# A nanobody against an ABM domain-containing protein, variant by variant

The target, an ABM domain-containing protein: MAVKAYLEITMQIPAENRKAAAKVYSDYRKPFLETIPGAESKALLVRDEDVQVLHGFDSIEHAEDYLKSEMFTKHVFPCLKPTWTADPEVRIFSVVG

The starting nanobody (VHH): EVQLVESGGGLVQPGGSLRLSCAASGFKIFTNTMSWVRQAPGKGLEWIGRIALADDTKYNPSLESLVTISRDNSKNTLYLQMNSLRAEDTATYYCARSRGFNSDNIGRMDYWGQGTTVTVSS

In silico complex, binder last:
């Protein structure tokens, strides 16, 4: 299926917490792709300043539904929260091209 | 277009309770960090608290026992419940959308409502 929306969750994660954050990403990557409706891709992007999980979905609605899902609210978010130093920045984009 | 409209303000007696509403249009409140801020007459802006992803809430410690922030995603509406109101809680109350990582930084809020006025008086 084609990716038609991207969900970007960008987090300020200090170096000492990056292994823990990467483990959460790794633990939930396969379950996300296999069980979350409309999930098409997931990538962990890193730079010195921050860390981003980039989620591809088949629609904006499915991206929004993920943020309300049990996987995100009860598992992913609580596991990531101790790793960051500020509230995450969230953006949802439509794919035009 | 992004729009935030507060309502529910008015005159209330000391010790009373009031629930303020903030109706949002042009974006989904549950995918954003949303704050309440107030300004008492002749005073500066005071951050009250915010609700973020997964309904995670954080409050100004001085107000934490008096306020509760919630939202109804089906109505795209943010709420501020205030209890045990005092004269010093007289203020104009604003909802705002936070930008960037510092959700309690008033200078980083990109959209503001016009405010609703609460007067606590006998």
């Amino acid at each position: 299926m084609a990716v038609k929306a991207y969900l970007e969750i960008t987090m300020q994660i200090p170096a000492e917490n990056r292994k823990a954050a990467a483990k959460v990403y790794s633990d939930y990557r396969k379950p996300f792709l296999e069980t979350i409706p409309g999930a098409e891709s997931k990538a962990l992007l890193v730079r010195d300043e921050d860390v981003q999980v980039l989620h591809g979905f088949d629609s904006i609605e499915h991206a929004e539904d993920y943020l309300k899902s049990e996987m995100f609210t009860k598992h992913v978010f609580p596991c990531l929260k101790p790793t960051w130093t500020a509230d995450p920045e969230v953006r949802i984009f439509s794919v035009v091209g | 277009e992004v729009q935030l409209v507060e309502s529910g303000g008015g005159l209330v007696q000391p010790g009373g309770s009031l629930r303020l509403s903030c109706a949002a249009s042009g974006f989904k409140i549950f995918t954003n960090t949303m704050s309440w801020v107030r300004q008492a007459p002749g005073k500066g802006l005071e951050w009250i608290g915010r609700i973020a992803l997964a309904d995670d809430t954080k409050y100004n410690p001085s107000l934490e026992s008096l306020v509760t922030i919630s939202r109804d995603n089906s109505k795209n509406t943010l709420y501020l419940q205030m209890n045990s109101l005092r004269a010093e809680d007289t203020a104009t109350y604003y909802c705002a959308r936070s930008r960037g990582f510092n959700s309690d930084n008033i200078g980083r809020m990109d959209y503001w409502g016009q405010g609703t006025t609460v007067t606590v008086s006998s």

The site on the target spanned a helical face (Glu64, Leu67, Lys68, Phe72, Thr73, Phe77 and Lys81), a loop carrying Asp87 and Pro88, and a strand running from Glu89 to Ile92. Numbering is sequential along each chain and follows no antibody scheme.

All structures and binding outcomes here were computed, not measured. Mutations were made only in the binder, and each variant was compared with its parent, the best design up to that point.

## Phe30Leu/Leu53Gln/Arg99Gln

In CDR1, Phe30 lay against target Glu64 and Lys68. In CDR2, Leu53 sat among target Leu67, Phe72, Phe77 and Val90, while Arg99 in CDR3 had no steady partner. The predicted result was an improvement, and this variant became the parent.

Leu30 added target Leu67 to its contacts, Gln53 lost it, and Gln99 stayed unengaged. Binder Phe101 lost a backbone hydrogen bond to target Asp87. Leucine may have fitted the helix better, but no single mutation could be credited.

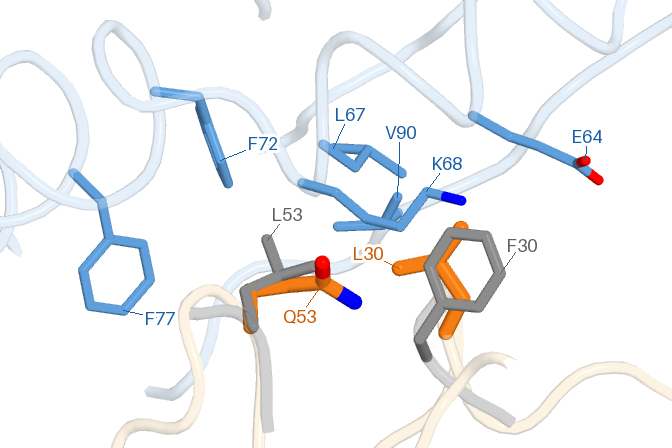
Leu53Gln and Phe30Leu, old side chains in gray and new in orange, with target Glu64, Leu67, Lys68, Phe72, Phe77 and Val90 in blue. Here and below, any dashes link polar atoms that lie close in one sampled model; the text goes by what most predictions agree on, which may be fewer bonds.

## Leu30Ile/Arg50Tyr

Leu30 rested on target Glu64, Leu67 and Lys68, and Arg50 in CDR2 formed a salt bridge with target Asp87. Predicted binding deteriorated sharply. Both new side chains only grazed those partners. Tyrosine lacks the charge, and isoleucine branches closer to the backbone, so either could have contributed.

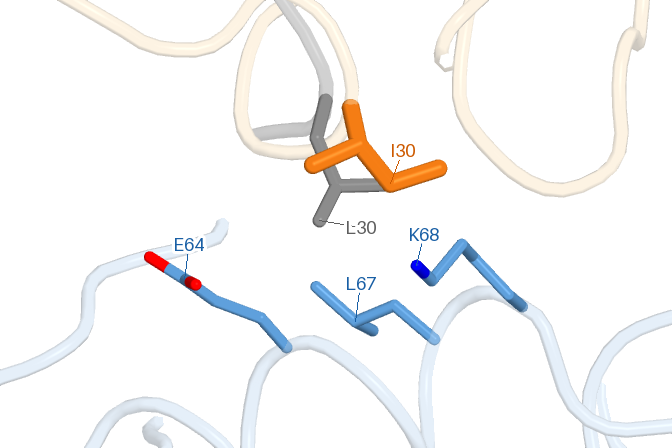
Leu30Ile beside target Glu64, Leu67 and Lys68.

## Gln53Leu/Phe101Gly

Gln53 touched target Phe72, Phe77 and Val90, while Phe101 in CDR3 spread over target Thr10, Gln12, Ala86, Pro88 and Glu89. The variant was expected to bind more tightly, and both mutations were carried forward.

The restored Leu53 added target Pro88, whereas Gly101 only brushed target Ala86 and Asp87. Leucine plausibly suited this hydrophobic patch better than an amide, and the broad contacts of Phe101 appeared dispensable.

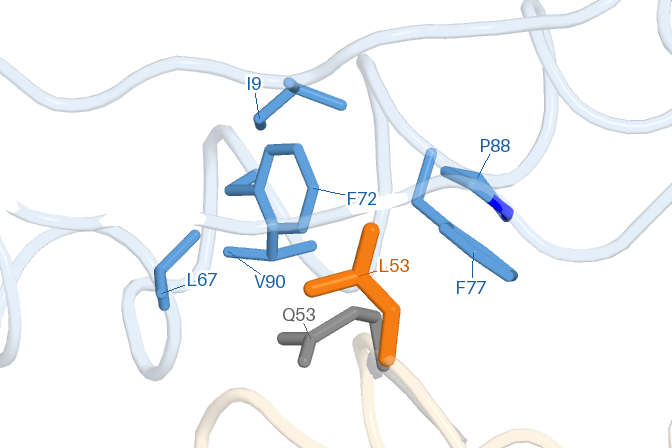
Gln53Leu among target Ile9, Leu67, Phe72, Phe77, Pro88 and Val90.

## Lys28Met/Thr31Asp

In CDR1, Lys28 formed a salt bridge with target Glu64, and Thr31 lay on target Val90 and Ile92. In the model, this was a large setback. Met28 hardly reached Glu64, and Asp31 kept only Val90. Losing an ion pair while placing a carboxylate against hydrophobic residues was the likely cost.

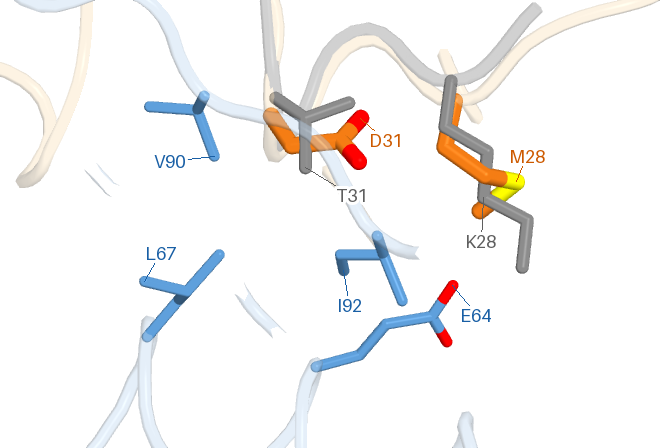
Thr31Asp and Lys28Met with target Glu64, Leu67, Val90 and Ile92.

## Thr33Ile/Gln99Arg

Thr33 in CDR1 only grazed target Asp87, and Gln99 made no lasting contact. Computed binding improved, making this the new parent.

Ile33 settled against Asp87. The restored Arg99, idle in the starting design, now donated a hydrogen bond to the backbone of target Val90, despite the like charge of target Arg91 nearby. The added packing, the hydrogen bond or both could explain the gain.

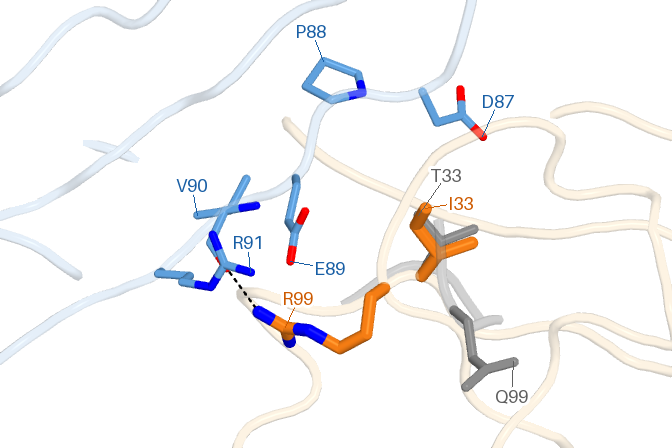
Gln99Arg and Thr33Ile along the target stretch from Asp87 to Arg91.

## Thr31Met/Asp56Phe

Thr31 touched target Val90 and Ile92, while Asp56 in CDR2 lay against target Phe77 and formed a salt bridge with Lys81. The pair was predicted to leave the nanobody binding less tightly. Met31 additionally reached target Leu67, and Phe56 kept the packing without the salt bridge. Extra hydrophobic contact apparently did not repay the lost charge pairing.

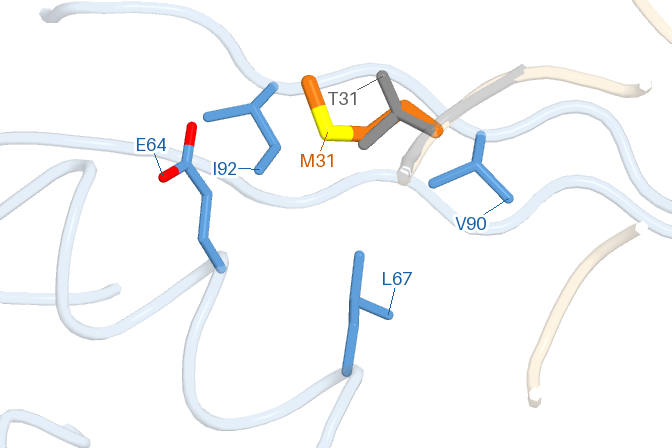
Thr31Met with target Glu64, Leu67, Val90 and Ile92.

## Leu30Phe/Thr31Ile

Leu30 met target Glu64, Leu67 and Lys68 on the helix, and Thr31 met target Val90 and Ile92 on the strand. The prediction was a setback. Phe30 kept the same partners, but Ile31 left the strand for Leu67, and binder Leu53 traded target Pro88 for Leu67. The bulkier pair may have shifted how the loops sat.

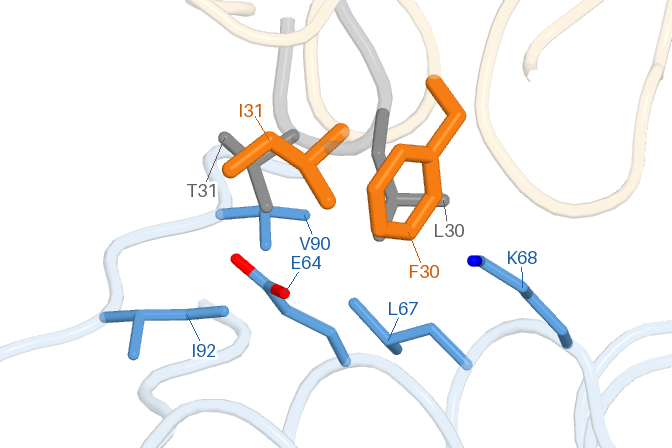
Leu30Phe and Thr31Ile with target Glu64, Leu67, Lys68, Val90 and Ile92.

## Ile33Asn/Arg99Met/Gly101Met

Ile33 leaned on target Asp87, and Arg99 bonded to the backbone of target Val90. In this parent, Gly101 also shared a backbone-to-backbone hydrogen bond with Asp87. Modelled binding deteriorated.

Asn33 scarcely touched Asp87, Met99 found no stable partner, and Met101 lay on target Gln12 and Ala86 without the backbone bond. All three changes may have loosened the hold on the target's loop and strand.

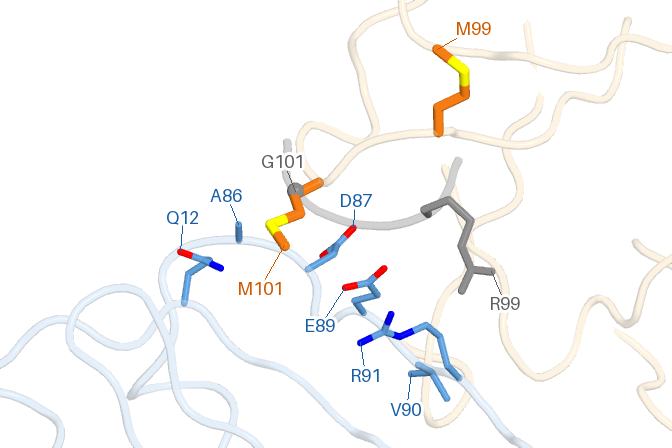
Gly101Met and Arg99Met near target Gln12, Ala86, Asp87 and Val90.

## Arg50Lys/Asp56Thr

Arg50 and Asp56 formed salt bridges with target Asp87 and Lys81, respectively. The variant was expected to bind less tightly. Lys50 preserved its bridge, but Thr56 retained only packing against target Phe77, and binder Asp104 came near the like-charged Asp87. Losing Lys81 was the simplest explanation, though lysine may also have been an imperfect substitute for arginine.

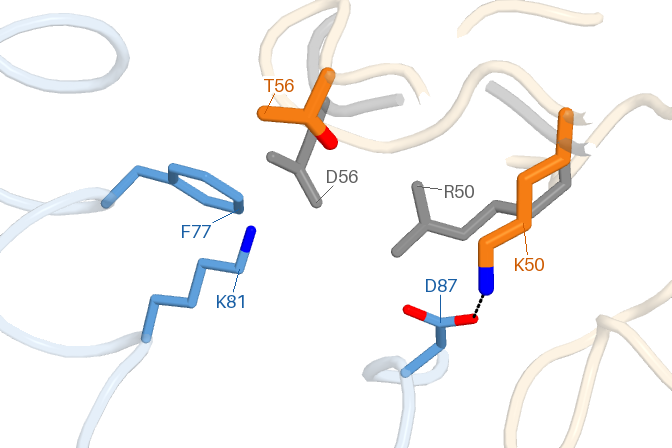
Asp56Thr and Arg50Lys with target Phe77, Lys81 and Asp87.

## Leu30Arg/Asp56Val

Leu30 lay on target Glu64, Leu67 and Lys68, and Asp56 engaged target Phe77 and Lys81. The computed outcome was a major setback. The binder could not be placed reliably, so there were no new contacts to interpret. On chemistry alone, a positive charge near Lys68 and the loss of Lys81's acidic partner could both have hurt.

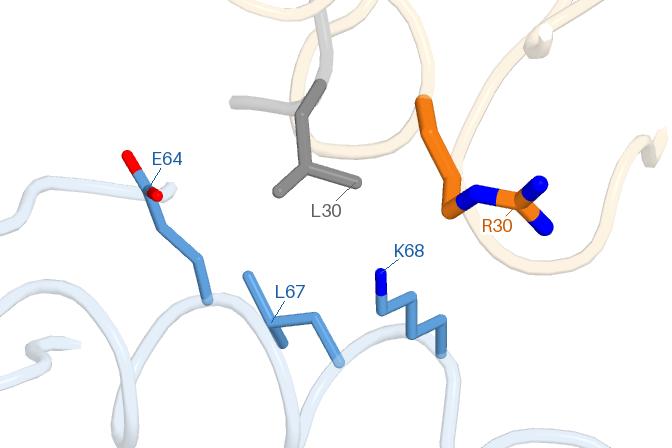
Leu30Arg with target Glu64, Leu67 and Lys68.

## Arg50Tyr/Arg99His/Ser103His

Arg50 and CDR3's Ser103 held target Asp87 by a salt bridge and a hydrogen bond, while Arg99 bonded to the target backbone at Val90. Predicted binding weakened.

Tyr50 hydrogen-bonded to Asp87, His103 merely rested against it, and His99 had no steady contact. Binder Gly101 also lost its backbone bond. The carboxylate remained surrounded, but probably by partners less able to balance its charge.

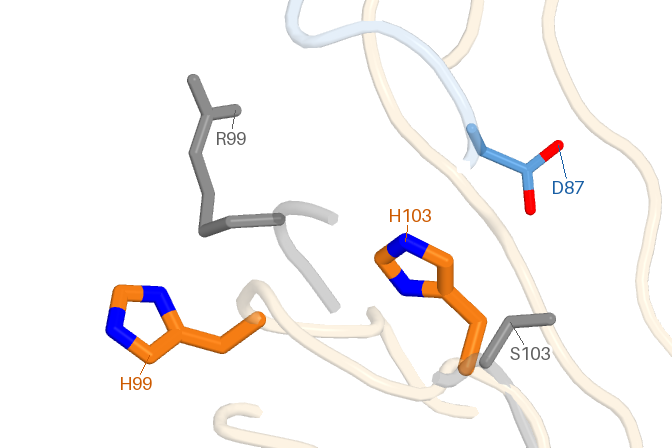
Arg99His and Ser103His near target Asp87, with the old binder laid onto the new pose.

## Arg50His/Gly101Tyr/Ser103Arg

All three original residues converged on target Asp87, Arg50 through its charge and the others through hydrogen bonds. The variant was predicted to bind far less tightly. His50 and Arg103 only skimmed Asp87, and Tyr101 lay on target Ala86. An arginine at 103 did not recreate the salt bridge, suggesting that geometry mattered as well as charge.

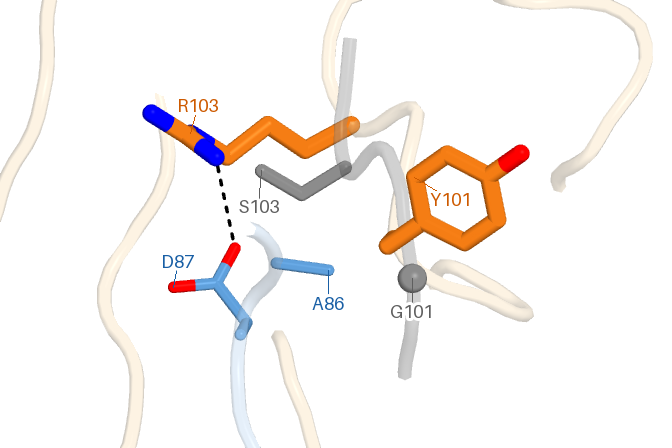
Gly101Tyr and Ser103Arg beside target Ala86 and Asp87.

## Ala54Gly/Gly100Arg

Ala54 in CDR2 nestled against target Thr73 and Phe77, and Gly100 in CDR3 lightly touched target Asp87 and Pro88. The model indicated a large setback.

Gly54 kept only glancing contact with target Phe72 and Phe77. Arg100 gained a salt bridge to target Glu89 but approached target Arg91, and binder Gly101 lost its backbone bond. The new ion pair seemingly could not offset the missing methyl group, the disturbed loop or both.

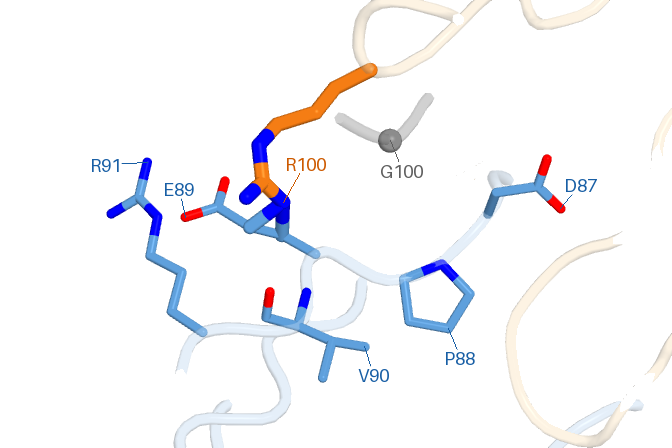
Gly100Arg along target Asp87, Pro88, Glu89, Val90 and Arg91.

## Arg50Phe/Asp56Asn/Arg99Phe

Arg50 paired with target Asp87, Asp56 with target Lys81, and Arg99 with the backbone of target Val90. Computed binding deteriorated greatly. Phe50 hardly met Asp87, Phe99 was unengaged, and the backbone bond from binder Gly101 disappeared. Asn56 still touched target Phe77 and hydrogen-bonded to Lys81, but that was presumably too little to replace the salt bridges.

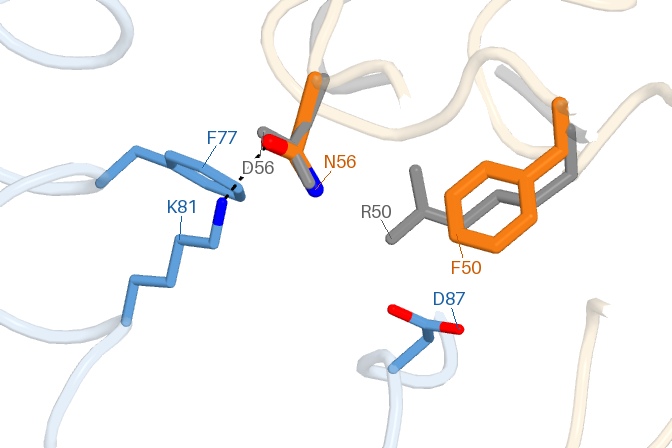
Asp56Asn and Arg50Phe with target Phe77, Lys81 and Asp87.

## Leu30Phe/Thr31Arg

Leu30 covered target Glu64, Leu67 and Lys68, and Thr31 covered target Val90 and Ile92. These mutations were expected to loosen binding. Arg31 formed a salt bridge with Glu64 and kept Ile92 but gave up Val90. Phe30 lost Leu67, and binder Leu53 lost target Pro88. The lost packing probably outweighed the added ion pair.

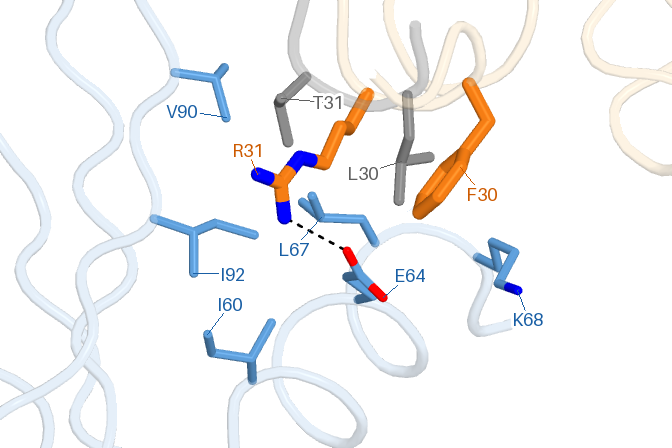
Thr31Arg and Leu30Phe with target Glu64, Leu67, Lys68, Val90 and Ile92.

## Ala54Val/Gly101Phe

Ala54 touched target Thr73 and Phe77, and Gly101 made its backbone bond to target Asp87. The predicted result was a setback. Val54 added target Phe72, and Phe101 lay across target Gln12, Ala86 and Glu89. However, the backbone bond was gone and binder Asp56 sat near the like-charged Asp87, which may have cost more than the wider contact gained.

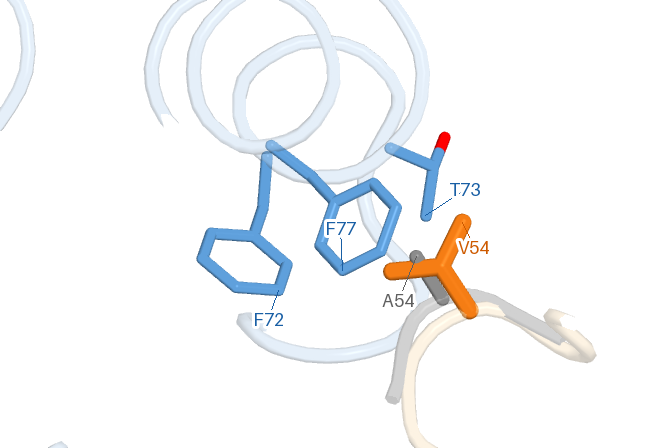
Ala54Val against target Phe72, Thr73 and Phe77.

## Thr31Ile/Ile33Val

Thr31 rested on target Val90 and Ile92, and Ile33 on target Asp87. Modelled binding remained comparable, and the parent was retained. Both replacements kept those contacts, and binder Leu53 added target Leu67. These swaps among β-branched residues apparently preserved the fit, hinting that the earlier Leu30Phe/Thr31Ile setback owed more to phenylalanine, or to the combination, than to Ile31 alone.

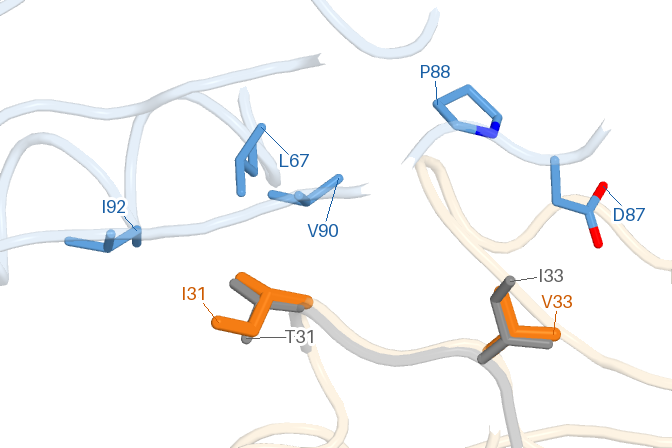
Thr31Ile and Ile33Val with target Leu67, Asp87, Pro88, Val90 and Ile92.

## Leu30Asp/Gly101Asn

Leu30 lay along target Glu64, Leu67 and Lys68, while Gly101 bonded to the backbone of target Asp87. The variant was predicted to bind much more weakly.

Asp30 kept only Lys68, now through a salt bridge, and Asn101 hydrogen-bonded to target Glu89 instead of Asp87. Binder Thr31 moved from the target's strand to its helix. The new polar contacts seem to have come at the expense of the original fit.

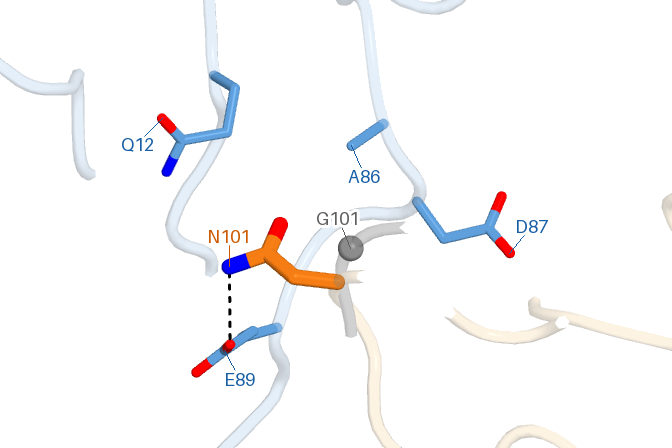
Gly101Asn near target Gln12, Ala86, Asp87 and Glu89.

## Asp56Thr/Arg99Lys/Gly101Asp

Asp56 engaged target Phe77 and Lys81, while Arg99 and Gly101 bonded to the target backbone at Val90 and Asp87. The computed outcome was a large setback. Thr56 kept only Phe77, Lys99 made no lasting contact, and Asp101 lay on target Ala86. Each position lost a polar interaction, and adding an acid near Asp87 may have compounded the damage.

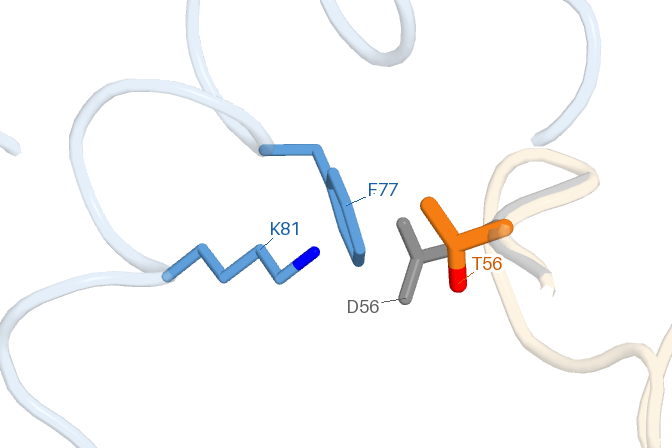
Asp56Thr beside target Phe77 and Lys81.

## The best design and what the target wants

The best design overall was the parent established by Thr33Ile/Gln99Arg. With positions 53 and 99 back at their starting residues, it differed from the start by Phe30Leu/Thr33Ile/Phe101Gly. It was predicted to bind far better than the start, with a confidently modelled interface.

Its sequence: EVQLVESGGGLVQPGGSLRLSCAASGFKILTNIMSWVRQAPGKGLEWIGRIALADDTKYNPSLESLVTISRDNSKNTLYLQMNSLRAEDTATYYCARSRGGNSDNIGRMDYWGQGTTVTVSS

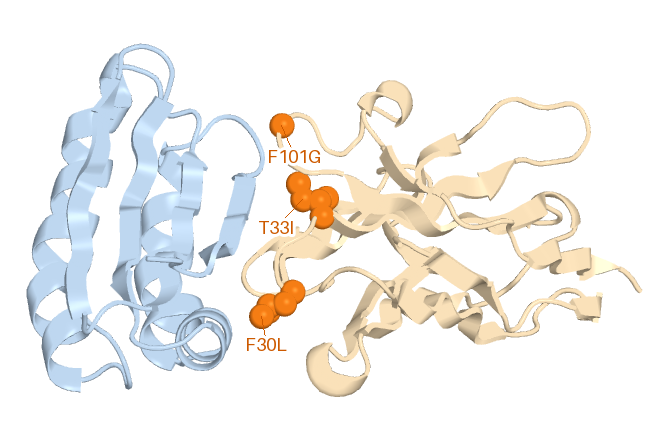
The whole final complex, with the target in pale blue, the binder in pale orange and the side chains that differ from the start as orange spheres.

The predictions favored modestly sized side chains over the target's hydrophobic surface: Leu30 against target Leu67 and its helical neighbors, Leu53 among target Phe72, Phe77, Pro88 and Val90, and Ala54 against target Thr73 and Phe77. β-Branched residues suited binder positions 31 and 33, where threonine with isoleucine and isoleucine with valine fared alike.

Around that patch, they favored well-placed polar partners. Target Asp87 was held by the binder's Arg50, Ser103 and Gly101 backbone. Binder Asp56 paired with target Lys81, Lys28 with target Glu64, and Arg99 with the backbone of target Val90.

Because mutations always came in groups, the preferences at single positions remain inferences. Within that limit, the predictions favored avoiding charges at binder positions 30 and 31, anything larger than glycine at 101, and replacements for Arg50, Asp56 or Arg99, even where a change offered more packing or a new salt bridge.